# A nanobody against a bacterial PilZ domain

The target is a bacterial PilZ domain-containing protein, and the sequence used may be a single domain of it.

Target sequence: MADSVDSMEKRRHQRRKVKITALLKMGIYLSGRGYAKDISLSGMCLVAPNLFKFIKQSQINDYLGAHIRIMFPSHALTVTGTLVRIDSAKGEGALAITNTSNDDAWQNICSG

Starting nanobody: EVQLVESGGGLVQAGGSLRLSCVASGIIANLDAMAWYRQPPGNERDWVATIFNDIILYADSVKGRFTVSRDNAKNTLYLQMNSLEPEDTATYYCWDFVNPIWGQGTLVTVSS

Here is the predicted structure of the unmutated complex.
Amino acid sequence: MADSVDSMEKRRHQRRKVKITALLKMGIYLSGRGYAKDISLSGMCLVAPNLFKFIKQSQINDYLGAHIRIMFPSHALTVTGTLVRIDSAKGEGALAITNTSNDDAWQNICSG
Amino acid sequence: EVQLVESGGGLVQAGGSLRLSCVASGIIANLDAMAWYRQPPGNERDWVATIFNDIILYADSVKGRFTVSRDNAKNTLYLQMNSLEPEDTATYYCWDFVNPIWGQGTLVTVSS
């Protein structure tokens, strides 16, 4: 039986702790290497100090809503989304996912 | 539309070398985010190497033996494979993270 709409929404936001090497591209000029530390169907948190620590506190609002592309070599997978939070002190960013190059593969990674 | 065509595969004795090429055509793919994968007979595709801007990553099984490079003027990605072993026998594919597509593959057979 299909789950209720409320149960499906809870699974979309359920976070799984991971450590998956990620390559990040934001716009034309900003790229870096990091890893995803948690993932869900709707979002992820990325650790990429060489990218996010370059963003000064005064600049954070300029980057929120920016499109970001995340590439996972281990899974031949590209995920795109928008930045919704930046913690420049920790070198972390969170994104809301808008698209993947393979939705079934992303679902499988998220469920473990 | 982007197309990827691999070439350079063939039969080689263990200890030998081959250089694979992957030519990108159509709408110019950003060769800055490309990878090589391989599929051994009867097995799933495994990651081999990734080139992302100035970041180059290798699977542990090929590190020190394989070198990825690119020639943007020719829209070509290369995989130089040295010290080949029978375990390297596979169909080799290139992958474009920016335009998530696979090439058709080129077969490498390494005999003992």

The site lay mostly on the target's β-strands, spanning Leu23 to Lys25, Ser31 to Arg33 and Arg69 to Thr78, with some nearby loop residues. Both chains are numbered sequentially, without an antibody numbering scheme. Every structure and binding outcome here was computed, and none was measured.

Each step altered the current lead, the best design up to that point. Swapped residues belong to the binder, and the residues they touch to the target.

## CDR1 and CDR2 on the strands

Step 1 combined Asn30→Phe in CDR1 with Phe52→Ile and Leu57→Phe in CDR2. Phe52 had rested on the target's Leu23, Leu24, Lys25, Ser31 and Met71, while the other two only grazed the surface. With these swaps, the target was predicted to find the binder a much looser partner. Phe30 found no steady contact, Phe57 lay on Leu23, Gly32 and Arg33, and Ile52 no longer reached Leu24. Hydrogen bonds from the binder's Tyr37 and Asn53 also disappeared, so no single swap could be blamed.

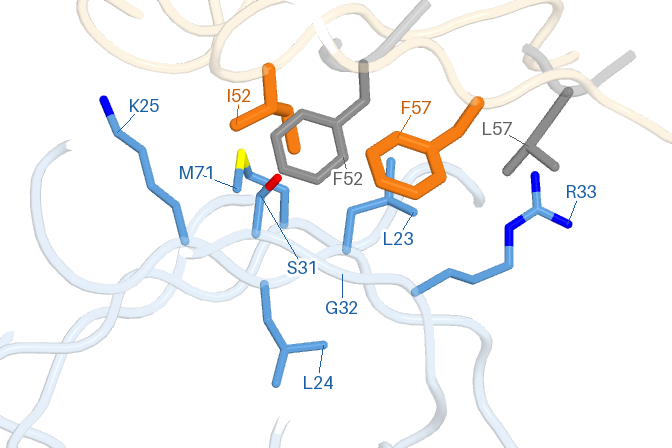
Phe52→Ile and Leu57→Phe near the target's Leu23, Arg33 and Met71, with old side chains gray, new ones orange and target residues blue. In every panel, a dashed line is a polar contact in that particular model; only those that persist from model to model count as bonds in the text.

Step 2 made Ala33→Glu in CDR1, with Ile55→Leu and Leu57→Asp in CDR2. Ala33 had brushed Met71, Ile55 had leaned on the target's Arg33, and Leu57 had grazed Thr21, Leu23 and Arg33. Predicted engagement improved, and this variant became the current lead. Glu33 formed salt bridges with Lys25 and Arg69 and packed against Met71, Asp57 paired with Arg33, and Leu55 stayed against Arg33. The new carboxylates probably suited these positively charged side chains.

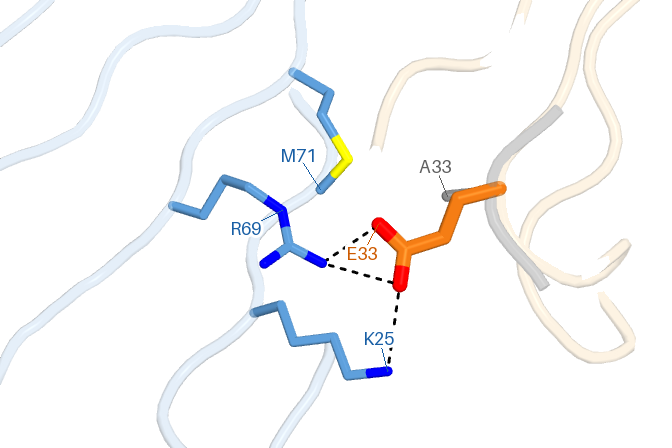
Ala33→Glu beside the target's Lys25, Arg69 and Met71.

Step 3 changed the binder by Asp57→Ala alone, removing the partner of the target's Arg33. What followed for predicted binding was impairment. Ala57 settled on Leu23, and the binder's Asn53 lost its hydrogen bond to Ser31. A small nonpolar contact apparently could not replace the charge pair.

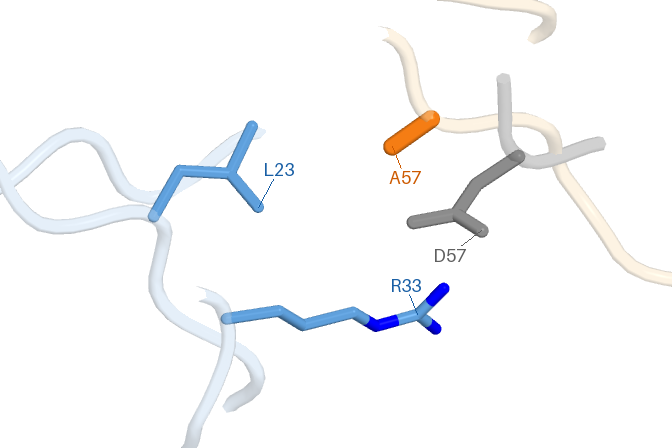
Asp57→Ala beside the target's Leu23 and Arg33.

## CDR2 and CDR3 around Met71

Step 4 joined Phe52→Leu and Asp57→Gly with Phe97→Tyr in CDR3. Phe52 had covered Leu23, Ser31 and Met71, and Asp57 had paired with Arg33. Phe97 had packed on Met71, Pro73 and Ala76, with a backbone hydrogen bond to Thr78. For predicted binding, the combination was strongly detrimental. Leu52 kept similar contacts, but Gly57 made no salt bridge and Tyr97 lost Pro73 and Thr78. Given step 3, the missing carboxylate likely explained part of the drop.

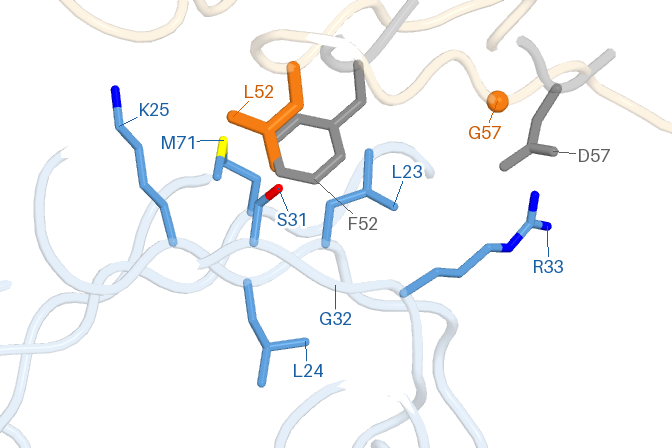
Phe52→Leu and Asp57→Gly near the target's Leu23, Arg33 and Met71.

Step 5 introduced Asn53→Gly and Tyr58→Ser in CDR2 and Pro100→Asp in CDR3. Asn53 had hydrogen-bonded to Ser31, Tyr58 had no steady contact, and Pro100 had touched Ser101. The target was expected to find this a tighter partner, and it became the current lead. The new residues made little contact themselves, but the binder's Asp32 gained a salt bridge to Lys25, Tyr37 reached Met71 and Thr50 reached Leu23. Glycine may have let CDR2 settle differently, although no swap was isolated.

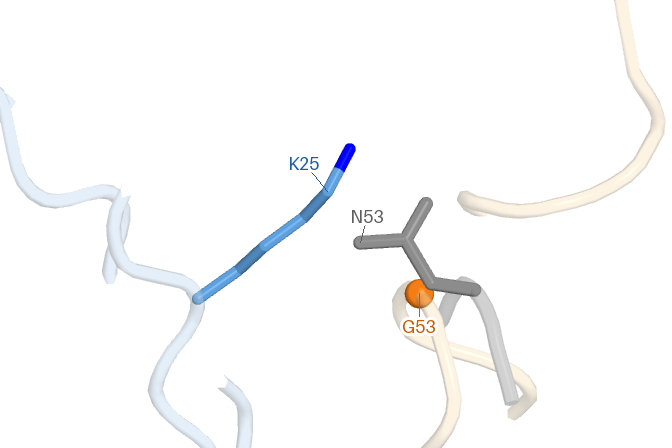
Asn53→Gly near the target's Lys25, with the old binder laid onto the new pose.

## The surface around Leu23 and Lys25

Step 6 tried Phe52→Tyr. The ring now lay against Leu23, Leu24, Lys25, Arg69 and Met71, and its backbone hydrogen-bonded to Ser31. Computed engagement was reduced relative to the current lead. Tyr52 gained a hydrogen bond to the Arg69 backbone but lost Met71 and the Ser31 bond. The added hydroxyl probably displaced a well-seated ring.

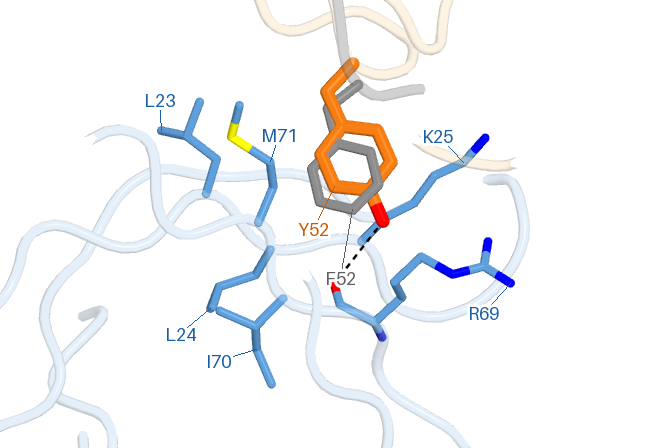
Phe52→Tyr among the target's Leu23, Lys25, Arg69 and Met71.

Step 7 changed the binder by Phe52→Tyr, Gly53→Ser and Leu55→Arg. Gly53 had skimmed Lys25 and Ser31, while Leu55 had packed on Leu23 and Gly32, with a backbone hydrogen bond to Ser31. A large predicted impairment followed. Tyr52 lost Lys25, Arg69 and Met71, and Ser53 and Arg55 made only glancing contacts. An arginine so near the target's Arg33 may have added to the cost of the tyrosine.

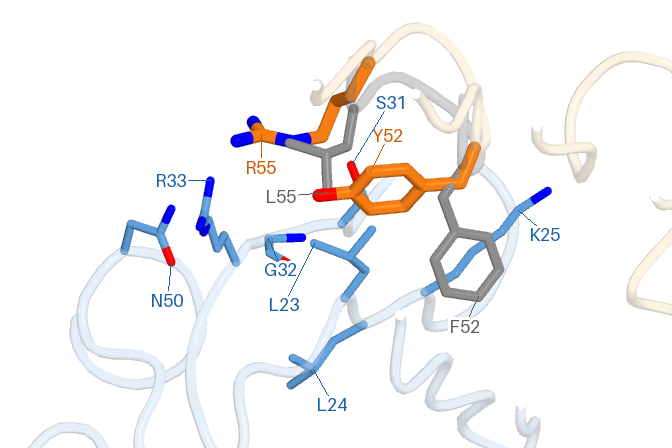
Phe52→Tyr and Leu55→Arg near the target's Leu23, Ser31 and Arg33.

Step 8 made Glu33→Ala, reversing the swap that had bridged Lys25 and Arg69. For modelled binding, this was highly detrimental. Ala33 made no steady contact, and the binder's Phe52 and Leu55 both lost their backbone bonds to Ser31. The glutamate thus appeared to hold neighboring CDR2 in place as well as pairing charges.

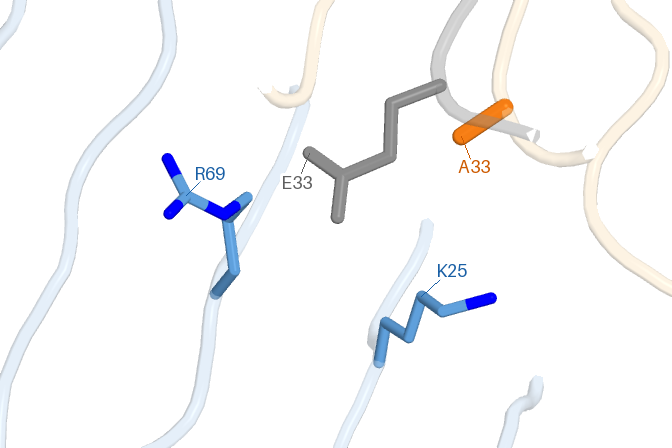
Glu33→Ala opposite the target's Lys25 and Arg69.

Step 9 applied Leu55→Thr to the residue covering Leu23 and Gly32. The target was predicted to find the result a far looser partner. Thr55 had no steady contact, and the backbone bonds from binder positions 52 and 55 to Ser31 vanished. Threonine was probably too short and polar for this patch.

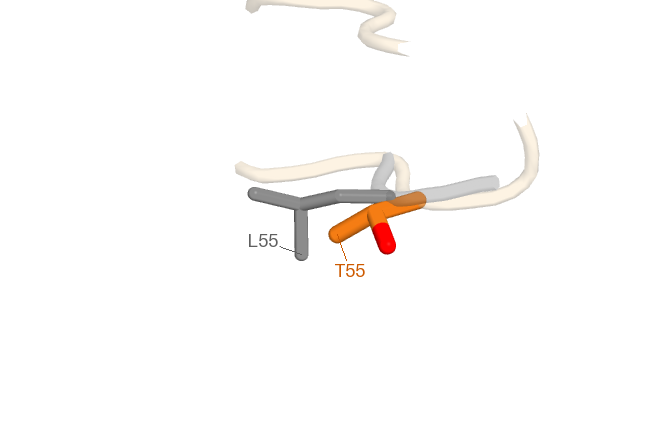
Leu55→Thr with the old binder laid onto the new pose, where no target residue is close enough to be drawn.

## From Leu23 across to Arg69 and Thr78

Step 10 combined Thr50→Trp in CDR2 with Asp57→Tyr and Phe97→Tyr. Thr50 and Asp57 had both touched Leu23, Asp57 had also paired with Arg33, and Phe97 had rested on Met71 and Thr78. Predicted engagement fell sharply, and no reliable binding pose emerged. Crowding and the loss of the carboxylate were plausible causes, but there were no trustworthy contacts to confirm either.

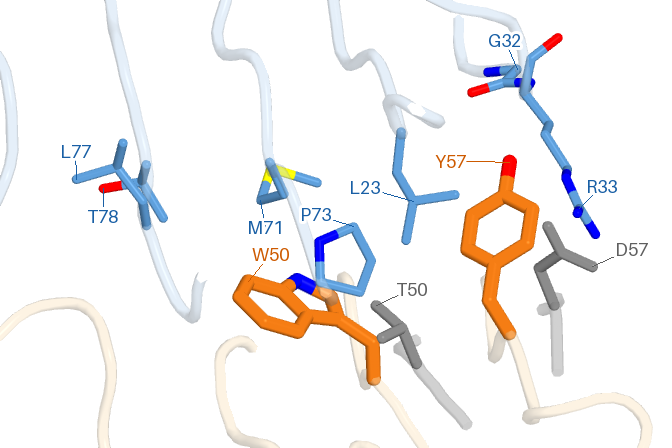
Asp57→Tyr and Thr50→Trp with the target's Leu23, Arg33, Met71 and Pro73.

Step 11 changed the binder by Val98→Asn, at a CDR3 position with no steady target contact. What followed was a predicted enhancement, and the variant became the current lead. Asn98 only brushed Arg69, and the binder's Phe52 lost its backbone bond to Ser31. A polar amide may suit the arginine's surroundings, but the contacts did not explain the gain.

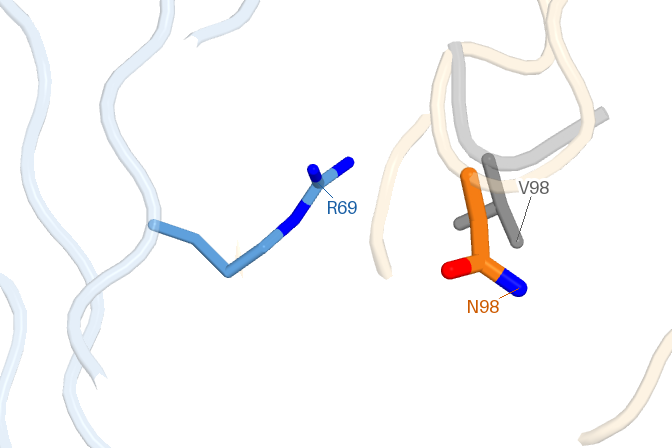
Val98→Asn near the target's Arg69.

Step 12 made Phe52→Trp, enlarging a ring that touched Leu23 to Lys25 and Arg69 to Met71. For predicted binding, the swap was detrimental. Trp52 kept all those neighbors, but the binder's Asp32 and Glu33 both lost their salt bridges to Lys25. The extra bulk probably disturbed the lysine. Like tyrosine, tryptophan seemed to fit less well than phenylalanine.

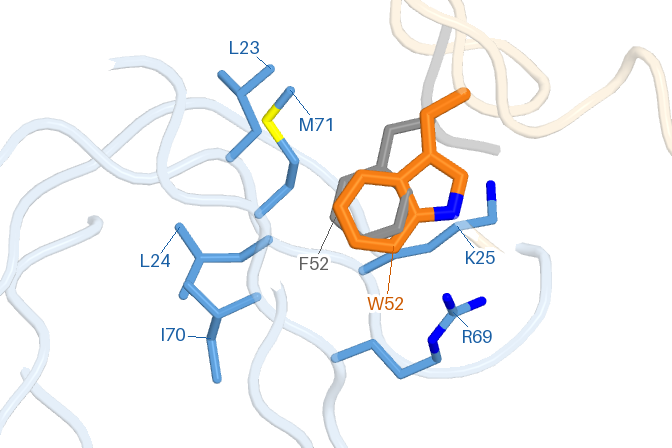
Phe52→Trp among the target's Leu23, Lys25, Arg69 and Met71.

## The CDR2 turn and its CDR1 neighbors

Step 13 brought together Thr50→Ile, Asp54→Glu and Leu55→Pro. Thr50 and Leu55 had packed on Leu23, and Asp54 had grazed Ile28, Tyr29 and Ser31. The target was expected to find this a much looser partner. Ile50 extended to Met71 and Pro73, but Glu54 only skimmed Ser31 and Pro55 had no steady contact. Proline cannot donate a backbone hydrogen bond and may have distorted the turn.

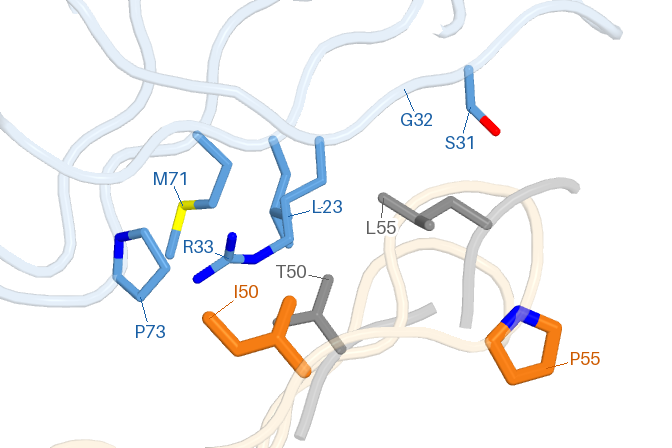
Thr50→Ile and Leu55→Pro with the target's Leu23, Ser31, Met71 and Pro73.

Step 14 made Asp32→Glu, Asp54→Phe and Leu55→Phe. Asp32 had paired with Lys25, Asp54 had lightly touched the Ile28 loop, and Leu55 had covered Leu23 and Gly32. Computed engagement was comparable to that of the current lead, which was retained. Phe54 packed on Ile28 and Tyr29, and Phe55 spread across Leu23 and Ser31 to Arg33. This packing may have offset the loss of both the salt bridge at binder position 32 and the backbone bond at 55.

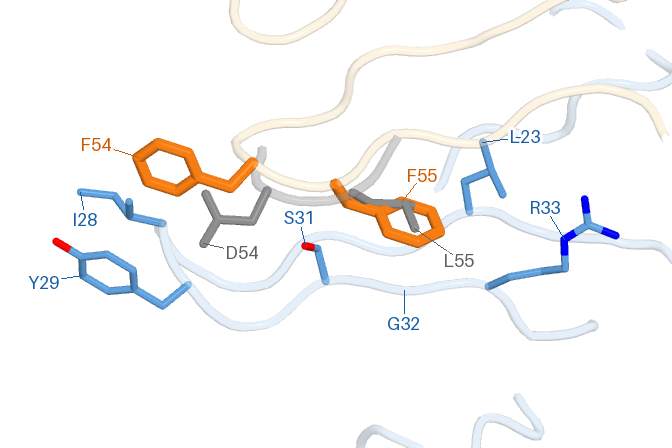
Leu55→Phe and Asp54→Phe near the target's Leu23, Ile28, Tyr29 and Arg33.

Step 15 changed the binder by Asp32→Gly, Glu33→Ile and Asn98→Met. Both acids had paired with Lys25, Glu33 also with Arg69, and Asn98 had brushed Arg69. Severe predicted impairment followed, with no dependable pose. Leaving these basic residues without their acidic partners was the likely cause, consistent with step 8.

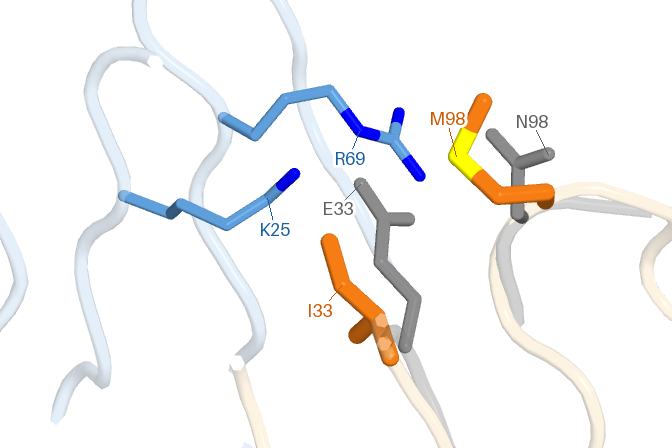
Glu33→Ile and Asn98→Met near the target's Lys25 and Arg69, with the variant laid onto the earlier design's pose.

Step 16 combined Glu33→Arg, Leu55→Asn and Ser58→Thr. Glu33 had bridged Lys25 and Arg69, Leu55 had covered Leu23, and Ser58 had grazed the target's Arg33. For modelled binding, the set was strongly detrimental, and the binder could not be placed with confidence. The new arginine would presumably repel Lys25 and Arg69, while asparagine would remove nonpolar packing.

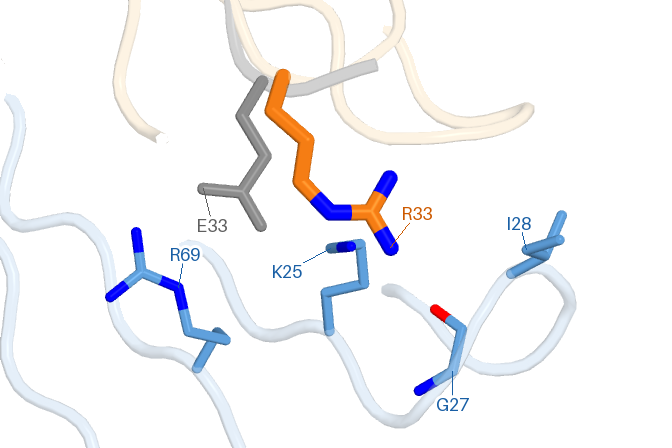
Glu33→Arg near the target's Lys25 and Arg69, with the variant laid onto the earlier design's pose.

Step 17 made Gly53→Asp, Leu55→Ile and Ser58→Tyr. Gly53 and Ser58 had only skimmed Lys25 and Arg33, respectively, while Leu55 had held Leu23, Gly32 and Ser31. The target was predicted to find this a looser partner. Asp53 paired with Lys25 and hydrogen-bonded to Ser31, but the binder's Asp32 lost its own bridge to that lysine. Ile55 packed without the backbone bond, and Tyr58 made no steady contact. The new acid may simply have competed for a lysine that already had partners.

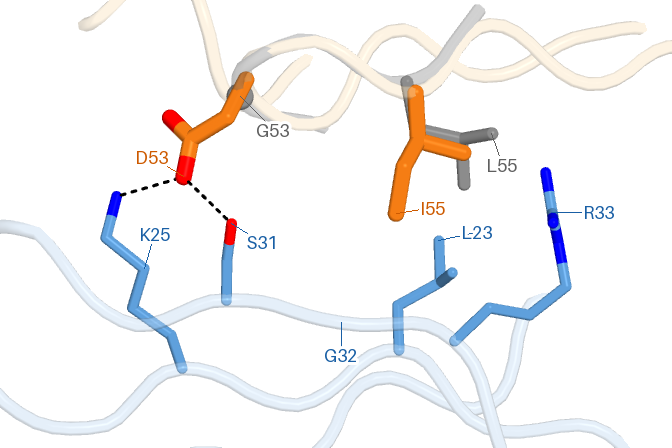
Leu55→Ile and Gly53→Asp near the target's Leu23, Lys25 and Ser31, with the old binder laid onto the new pose.

## The complete interface

The best design was the lead from step 11, carrying Ala33→Glu, Asn53→Gly, Ile55→Leu, Leu57→Asp, Tyr58→Ser, Val98→Asn and Pro100→Asp. It was predicted to bind far better than the starting nanobody, with a confidently modelled interface.

Final sequence: EVQLVESGGGLVQAGGSLRLSCVASGIIANLDEMAWYRQPPGNERDWVATIFGDLIDSADSVKGRFTVSRDNAKNTLYLQMNSLEPEDTATYYCWDFNNDIWGQGTLVTVSS

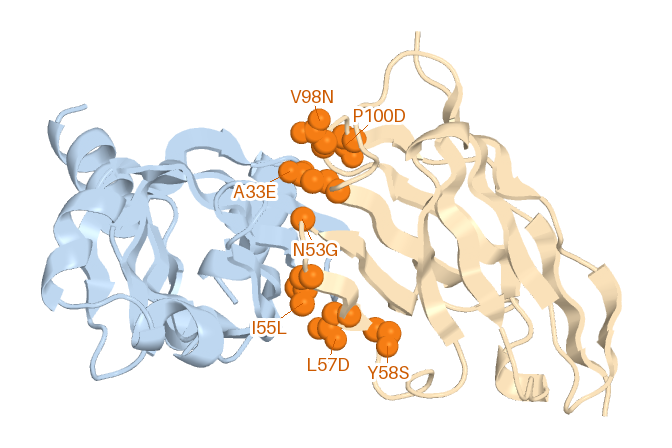
The final complex, with the target pale blue, the binder pale orange and side chains that differ from the start as orange spheres.

## What the target wants

The predictions favor acids facing the target's basic residues, above all the binder's Glu33 against Lys25 and Arg69, and also Asp57 against Arg33. They favor phenylalanine at binder position 52, between Leu23 and Met71, and a sizable nonpolar residue at 55. Leucine there packed on Leu23 while its backbone bonded to Ser31, and phenylalanine was tolerated in one combination. Asn98 was preferred to valine for unclear reasons, and Gly53, Ser58 and Asp100 were supported only as a group.

The binder's Tyr37, Trp47, Trp95, Phe97 and Trp102 covered the largely nonpolar stretch from Met71 to Thr78, although none was tested alone.

The predictions disfavor removing or reversing the charge at binder position 33, removing it at 57, enlarging the ring at 52, and placing a short polar residue at 55. New contacts were of little help when they came at the expense of the salt bridges to the target's Lys25.